Mutating a nanobody against a DUF559 domain-containing protein

An arginine set between prolines marks the binding site on this target, a DUF559 domain-containing protein from Pseudonocardiaceae. The site also takes in neighboring aspartates and the alanine-rich end of a helix. Nothing here is measured at the bench: all structures and outcomes are computed.

Target sequence: MVDACRRLSRRIRLTTAHWNVTLASADGVIIGRPDAWYDDVGLAWEIDSRAFHYGPRDYERTLARNSRYAAAGILVVQTLPARLRDNPEAVAAELEKAHRAAAARPRPPVRIVEGS

Starting nanobody: QVQLVESGGGLVQPGGSLRLSCAASGITLSTSYAGWYRQAPGKQRELVARSLRGGYLYYADSVKGRFTISRDNDKSTVYLQMNSLKPEDTAVYYCNIQSTGGGRGPYIESWGQGTQVTVSS

Co-folded model of the target and the binder:
Amino acid sequence: MVDACRRLSRRIRLTTAHWNVTLASADGVIIGRPDAWYDDVGLAWEIDSRAFHYGPRDYERTLARNSRYAAAGILVVQTLPARLRDNPEAVAAELEKAHRAAAARPRPPVRIVEGS
Amino acid sequence: QVQLVESGGGLVQPGGSLRLSCAASGITLSTSYAGWYRQAPGKQRELVARSLRGGYLYYADSVKGRFTISRDNDKSTVYLQMNSLKPEDTAVYYCNIQSTGGGRGPYIESWGQGTQVTVSS
Repeated sequence: MVDACRRLSRRIRLTTAHWNVTLASADGVIIGRPDAWYDDVGLAWEIDSRAFHYGPRDYERTLARNSRYAAAGILVVQTLPARLRDNPEAVAAELEKAHRAAAARPRPPVRIVEGS
Repeated sequence: QVQLVESGGGLVQPGGSLRLSCAASGITLSTSYAGWYRQAPGKQRELVARSLRGGYLYYADSVKGRFTISRDNDKSTVYLQMNSLKPEDTAVYYCNIQSTGGGRGPYIESWGQGTQVTVSS
């Protein structure tokens, strides 16, 4: 899955992605660890298989994470692995559109945290 | 202390050109994200151009083909070359630099004081 995501990301010639990095706000508060992070534009791409296994607790964690991203000014795209497998061109188009939208906004005050 | 000093604004006729400069001190430009924004009277500040990693450049649709963002890391300076200027380009132009130390250092964000660009016949 990660390899397919990396190949798709390179094909559509977006800025460099950082994979599975931890993000923090300017104040040092931990925000999250997206599957892919486009640091240049403040875009998080989530392709996590956790979206397939929604229990009440998993759903609550996803909502909380998305709230943290929104509060930080991070643009988030969520993609089901099955959609990436079955319709990669649609996923690429969605990602390109989101990346352009993120590039058109002020970059959020977010940084990558070196190791824990 | 990070300081951003903008220059190069002024009054020009439609069709004219200006080159804005943003001299940055106290920051490593090569690992920073740089952009130009503008704000016209009564309007919200809008992104004009960004210098992204990997050679990507972003331009607002209204300036694409007319404006060019560039940087000189040796001089720690970001530029905005503005050609074929139109009255609607009239605004205060702001330089913005965000340093994340390649995404691994402390976050630093700075704005310039702004430089006025007026395009009028």

Numbering runs sequentially along each chain rather than by an antibody scheme. At the start, binder Tyr33 and Gln98 rest against that arginine, target Arg107. Binder Tyr33, Arg50 and Arg53 engage the target's Asp39–Asp40 loop, while CDR3 reaches toward target Pro109 through Glu114. Each design mutates the parent sequence, meaning the best binder so far.

As long as R53N, Q98F, R104P and G105F are included, the binder is predicted to underperform the parent sequence. In the parent, CDR2 Arg53 forms a salt bridge with target Asp39, and CDR3 Gln98 hydrogen-bonds to the backbone of target Arg107. Asparagine lacks the charge and phenylalanine the polar side chain, which may explain the loss. The design has no reliable placement, so its new contacts are unknown.

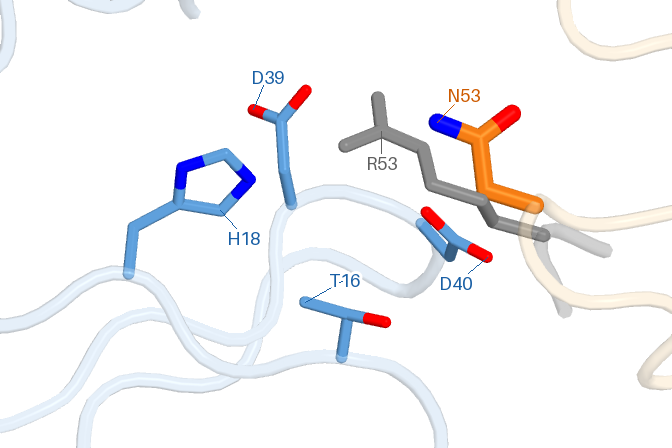
R53N overlaid on the parent pose near target Asp39 and Asp40, with the old side chain gray, the new one orange and target residues blue. Only one of the repeated predictions is pictured each time, with dashes for its possible hydrogen bonds; the text goes by what most predictions agree on, which may be fewer bonds.

R50Q, Y58I, R104M and Y107R against the target: unfavorable, by prediction. Binder Arg50 normally hydrogen-bonds to the backbone of target Asp40 and Ala103, and binder Tyr107 lies against target Ala26 and Pro109. No dependable pose emerges, but glutamine may be too short, and arginine may suit that nonpolar patch poorly.

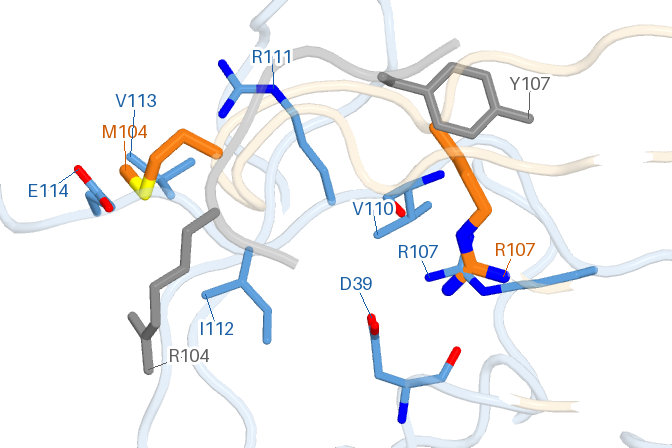
Y107R and R104M overlaid on the parent pose, with target Arg107 and Val110 through Glu114.

The thing to know about L52I, Q98F, T100V and G105F is that together they weaken the modelled interaction. The parent's Leu52 sits against target Thr15 and Asp40, while its Thr100 and Gly105 only graze the target. Altered branching at 52 or losing the Gln98 amide could matter, but the pose is too uncertain to tell.

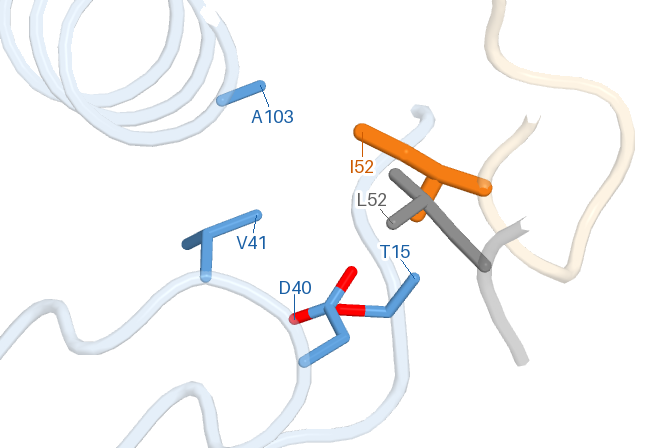
L52I beside target Thr15, Asp40, Val41 and Ala103.

Basically, R50F, R53G and R104K push predicted binding downward. Both CDR2 arginines that address the target's aspartate loop are gone, and neither replacement offers a charge or a side-chain hydrogen bond. That is a plausible cause, though the new contacts are unresolved.

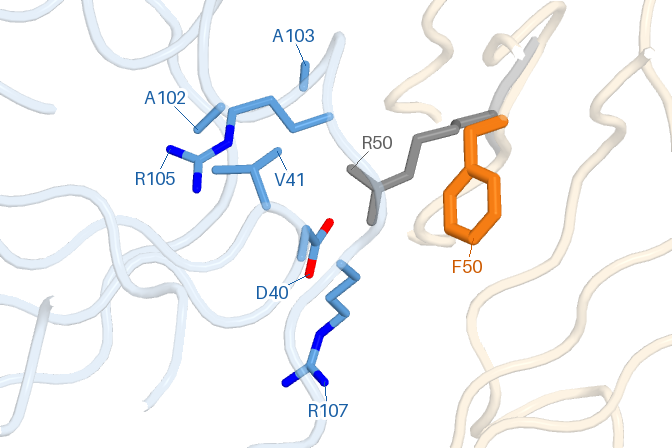
R50F overlaid on the parent pose near target Asp40, Ala103 and Arg107.

For the binder carrying L52Y, R53Y and Y56N, computed association is disfavored relative to the parent sequence. The parent's Tyr56 lies along target Arg13 through Thr15 and hydrogen-bonds to the Leu14 backbone. Asparagine probably covers less of this loop, and rings at 52 and 53 may crowd CDR2. No settled pose confirms this.

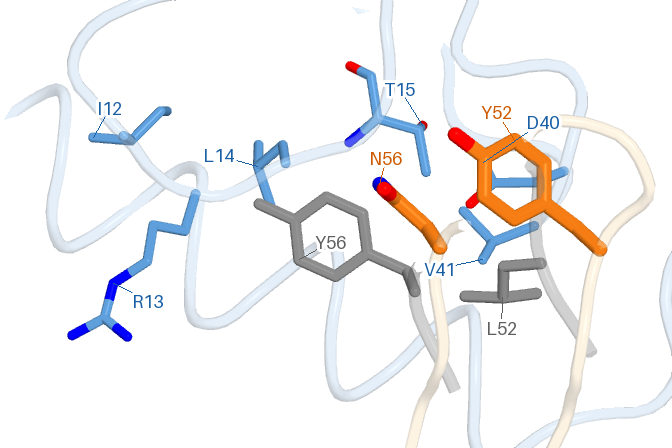
L52Y and Y56N beside target Arg13, Leu14, Thr15 and Asp40.

With L52T, Y56H, Y58D and Y59L included, the binder is expected to fall short of the parent sequence. Binder Tyr58 ordinarily covers target Ala103 and Ala104 at the helix end. Aspartate seems a poor partner for those methyl groups, although it is one of several changes in a design without a clear pose.

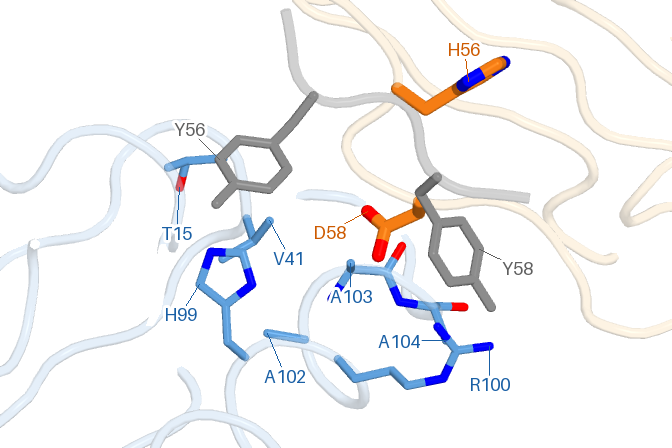
Y56H and Y58D overlaid on the parent pose near target Thr15, Ala103 and Ala104.

R50H, Y58S, R104P and P106K against the target: computed as unfavorable. The parent's Pro106 has no lasting contact, whereas its Arg50 and Tyr58 both meet the target's helix end. Shortening both may remove support there, though the design cannot be placed with confidence.

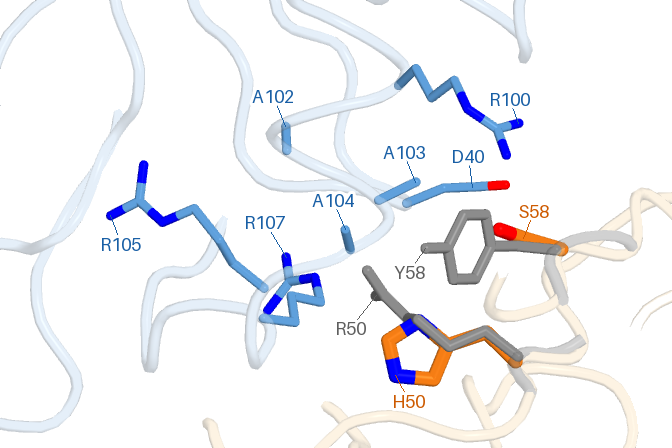
R50H and Y58S overlaid on the parent pose near target Asp40, Ala103 and Ala104.

The thing to know about R50Y, Y59R and Y107M is that they weaken the predicted interaction. Binder Arg50 loses its hydrogen-bonding guanidinium, position 59 brings positive charge near target Arg100, and the ring against target Pro109 disappears. Without a trustworthy pose, these explanations remain open.

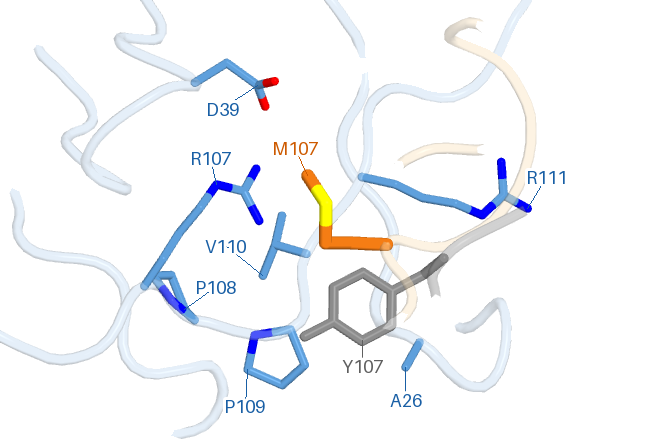
Y107M overlaid on the parent pose near target Ala26 and Pro109.

Basically, Y33L, Y56N, G105S and Y107H lower modelled binding. In the parent, CDR1 Tyr33 hydrogen-bonds to target Asp39 and Asp40, which a leucine side chain cannot do. The binder's contacting tyrosines at 56 and 107 go too, and the pose is uncertain, so no single mutation takes the blame.

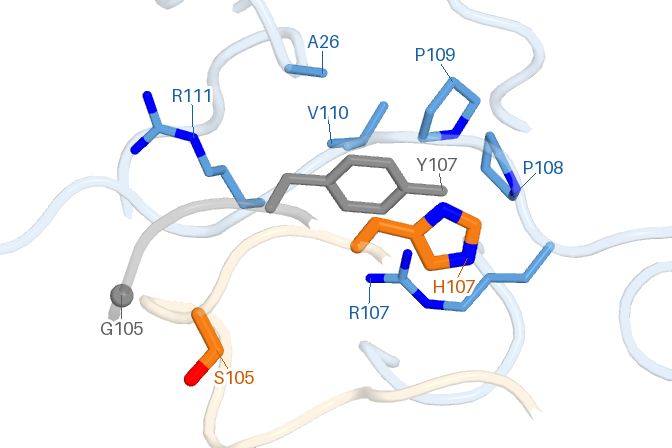
Y107H and G105S beside target Ala26 and Arg107 through Arg111.

For the binder carrying Y58L, G103L, G105L and Y107T, predicted association is less favorable than for the parent sequence. The parent's Gly103 makes a backbone-to-backbone hydrogen bond with target Ile112. Replacing glycines with leucines may restrict the shapes CDR3 can adopt, though no firm pose shows it.

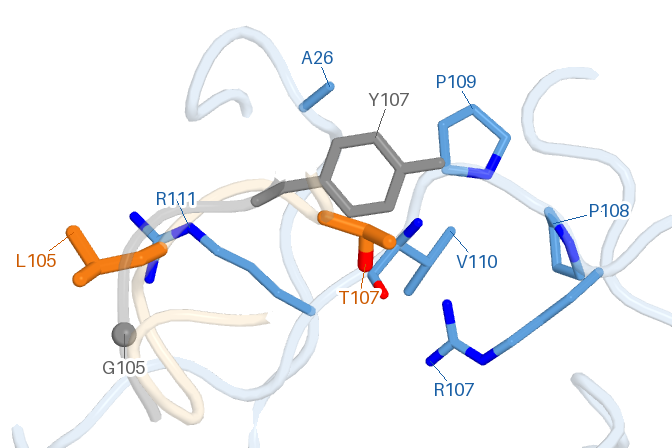
Y107T and G105L overlaid on the parent pose near target Ala26, Pro109 and Arg111.

As long as L52I, Y58T, Y59H and P106L come together, the binder is predicted to trail the parent sequence. Binder Tyr59 and Pro106 have little contact to lose, so suspicion falls on Leu52, against target Thr15 and Asp40, and Tyr58, over the helix alanines. The new pose is unreliable, and the starting sequence remains the parent.

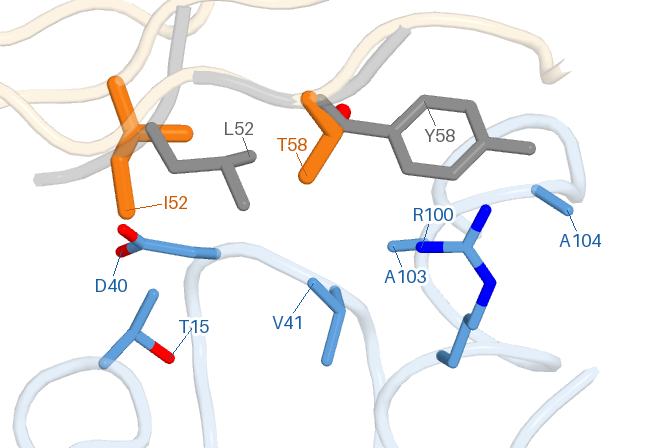
Y58T and L52I overlaid on the parent pose near target Thr15, Asp40 and Ala104.

Y59H, R104Y and Y107N against the target: favorable, by prediction. Where binder Arg104 met target Glu114, Tyr104 spreads over target Ile112, Val113 and Glu114, plausibly because a ring suits this partly nonpolar stretch. Binder position 59 goes from grazing target Arg100 to a backbone hydrogen bond with it, while Asn107 only brushes target Arg107 and Pro109, giving up the tyrosine's packing. Elsewhere, binder Arg53 settles against target Asp40, but Tyr33 stops packing against target Asp39, and Arg50 and Gln98 lose their bonds to the backbone of target Asp40 and Arg107, respectively. All three mutations carry forward and share the credit.

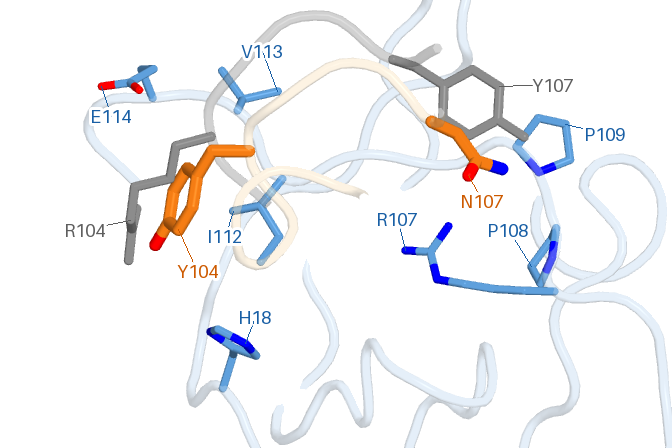
R104Y and Y107N with target Arg107, Pro109 and Ile112 through Glu114.

The thing to know about G105Y is that it strengthens the modelled interaction. The glycine merely skimmed target Arg111, whereas the tyrosine lies on target Ala26 and Pro109, the patch binder Tyr107 once covered. An aromatic face over alanine and proline is a likely source of the gain. The pose also shifts: binder Tyr33 trades its hydrogen bond to target Asp39 for one to the Asp40 backbone, and binder Arg50 leans on target Ala104. Binder Leu52 leaves target Thr15 and Asp40, and binder Arg53 nears the like charge of target Arg107. G105Y joins the parent sequence.

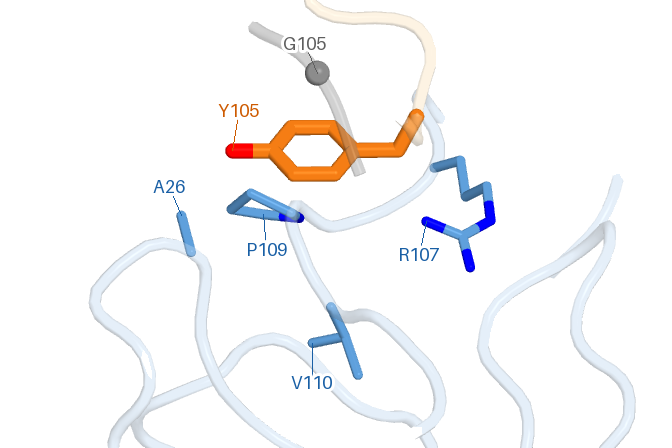
G105Y near target Ala26, Pro109 and Val110, with the old binder laid onto the new pose.

Basically, N107Y pushes predicted binding sharply downward. Binder Asn107 has no persistent target contact, and the mutant has no reliable pose, so contacts do not explain the drop. The parent keeps its asparagine.

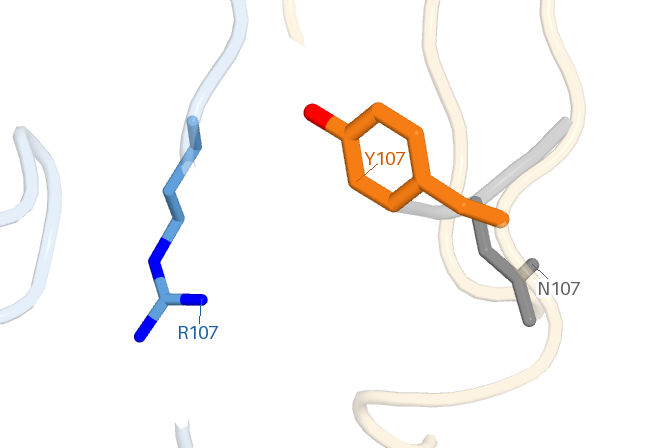
N107Y overlaid on the parent pose beside target Arg107.

For the binder carrying R50M, computed association is strongly disfavored relative to the parent sequence. Binder Arg50 now hydrogen-bonds to the backbone of target Ala103 and Arg105 and rests on Ala104. The end of a helix exposes carbonyls that suit a guanidinium group, and methionine's side chain cannot donate to them. Although the mutant pose is unresolved, this lone mutation argues for arginine, which stays.

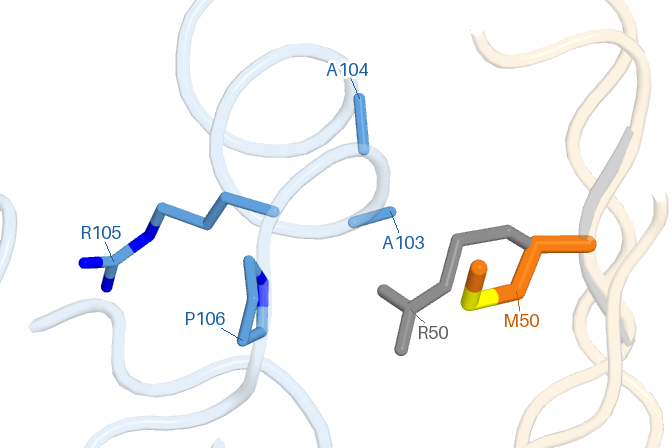
R50M overlaid on the parent pose beside target Ala103 through Pro106.

As long as H59Y, G101P, N107Y and I108V are included together, the binder is predicted to outbind the parent sequence. Binder Tyr59 keeps the backbone hydrogen bond to target Arg100, Tyr107 just brushes target Arg107, and binder positions 101 and 108 lack steady contact before and after. Elsewhere, binder Leu52 meets target Ala103, Arg53 gains packing against target Asp40, and Gln98 regains its bond to the backbone of target Arg107, which binder Pro106 leaves. Proline and valine may reshape CDR3 so that Tyr107, damaging alone, is accommodated, but no design isolates this. All four mutations carry forward.

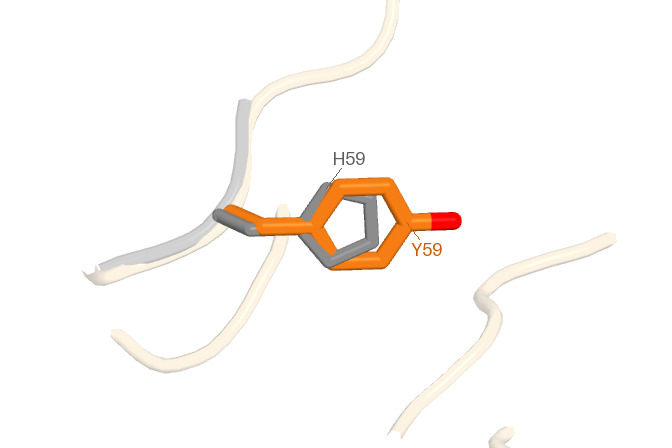
H59Y, with no target residue close enough to be drawn.

Y56S, Y58I and Y105H against the target: predicted to be strongly unfavorable. In the parent, Tyr56 covers target Leu14, Thr15, His99 and Ala103, and Tyr58 covers target Arg100 and Ala104. Binder Tyr105 lies on target Ala26, Pro109 and Val110 and hydrogen-bonds to the target backbone from Pro108 to Val110. Smaller side chains probably surrender much of this, and no convincing pose remains.

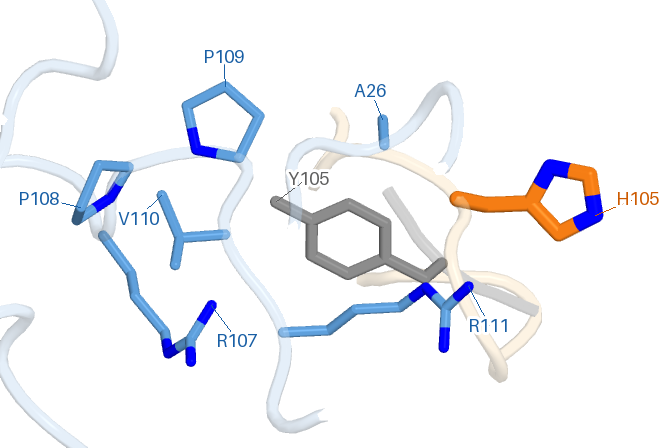
Y105H overlaid on the parent pose near target Ala26 and Pro108 through Val110.

The thing to know about L52F, Y56R, Y59S and Q98M is that they greatly weaken the computed interaction. Binder Gln98 had rested on target Pro106 and Arg107, bonding to the latter's backbone, and methionine lacks its amide. Phenylalanine may crowd target Ala103, and arginine may replace the broad Tyr56 ring poorly. The pose is too uncertain to separate these ideas.

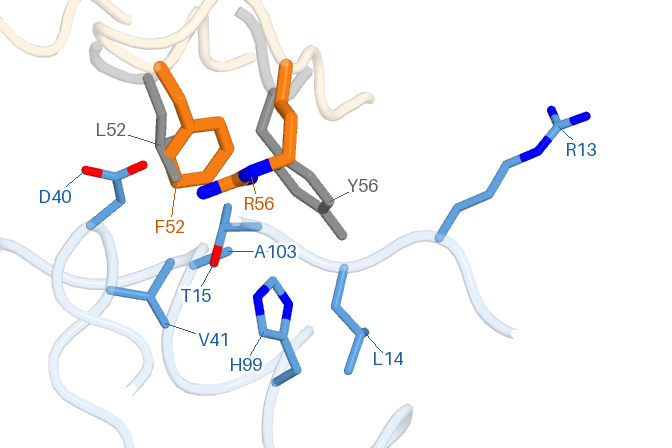
Y56R and L52F overlaid on the parent pose near target Leu14, Thr15, His99 and Ala103.

Basically, Y33L, Y59F, Y107G and E109A push predicted binding far downward. Binder Leu33 still touches target Asp40 and Arg107 but loses the tyrosine's hydrogen bond. Binder Phe59 loses the bond to target Arg100, and the faint contacts of binder positions 107 and 109 vanish. In the shifted pose, binder Arg50 stops resting on target Ala104, and Leu52 moves from target Ala103 to Thr15. Binder Arg53 gains a backbone hydrogen bond with target Asp40 and escapes target Arg107, apparently too little to offset a looser hold on the helix.

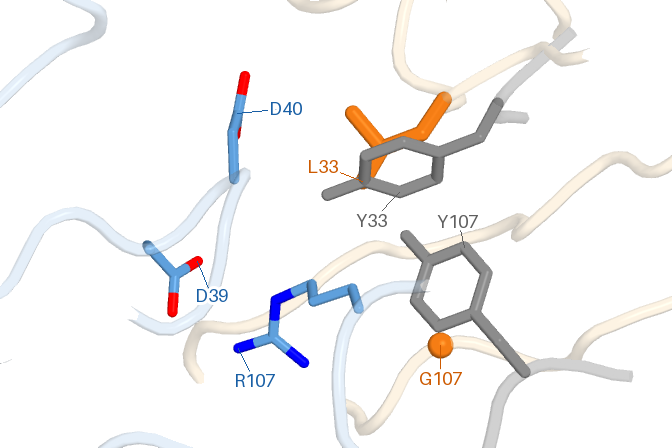
Y33L and Y107G with target Asp39, Asp40 and Arg107.

The best design overall is: QVQLVESGGGLVQPGGSLRLSCAASGITLSTSYAGWYRQAPGKQRELVARSLRGGYLYYADSVKGRFTISRDNDKSTVYLQMNSLKPEDTAVYYCNIQSTPGGYYPYVESWGQGTQVTVSS

It differs from the start by G101P, R104Y, G105Y and I108V, since positions 59 and 107 return to tyrosine. Its predicted binding is far better than the start's, with moderate confidence in the modelled interface.

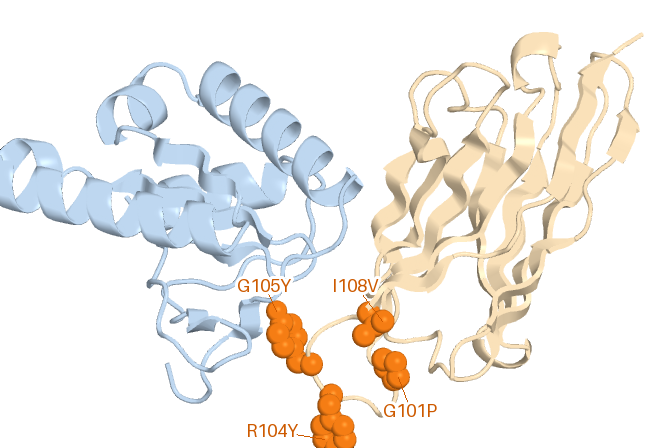
The whole final complex, with the target pale blue, the binder pale orange and side chains that differ from the start as orange spheres.

The predictions favor a binder that hydrogen-bonds to this target's exposed backbone and covers its small nonpolar patches with rings. The clearest evidence, from single mutations, supports arginine at binder position 50 for the helix end and tyrosine at 105 for target Ala26 and Pro109.

Contacts and grouped mutations also support binder tyrosines at 33 for target Asp40 and Arg107, and at 56 and 58 along the helix, with leucines at 47 and 52 beside the alanines. Binder Gln98 supplies an amide by the target's proline-rich loop. Binder Arg53 pairs with the target aspartates, and binder Asp61, never varied, pairs with target Arg100. Tyrosine or histidine serves at 59. Binder Tyr104 arrives in an improved design but is not among the final contacts.

The predictions disfavor removing the CDR2 arginines, shrinking the tyrosines at 33, 56, 58 and 105, or exchanging hydrogen-bonding side chains for nonpolar ones. They also favor judging CDR3 mutations in combination, since the same tyrosine at binder position 107 is costly in one background and tolerated in another.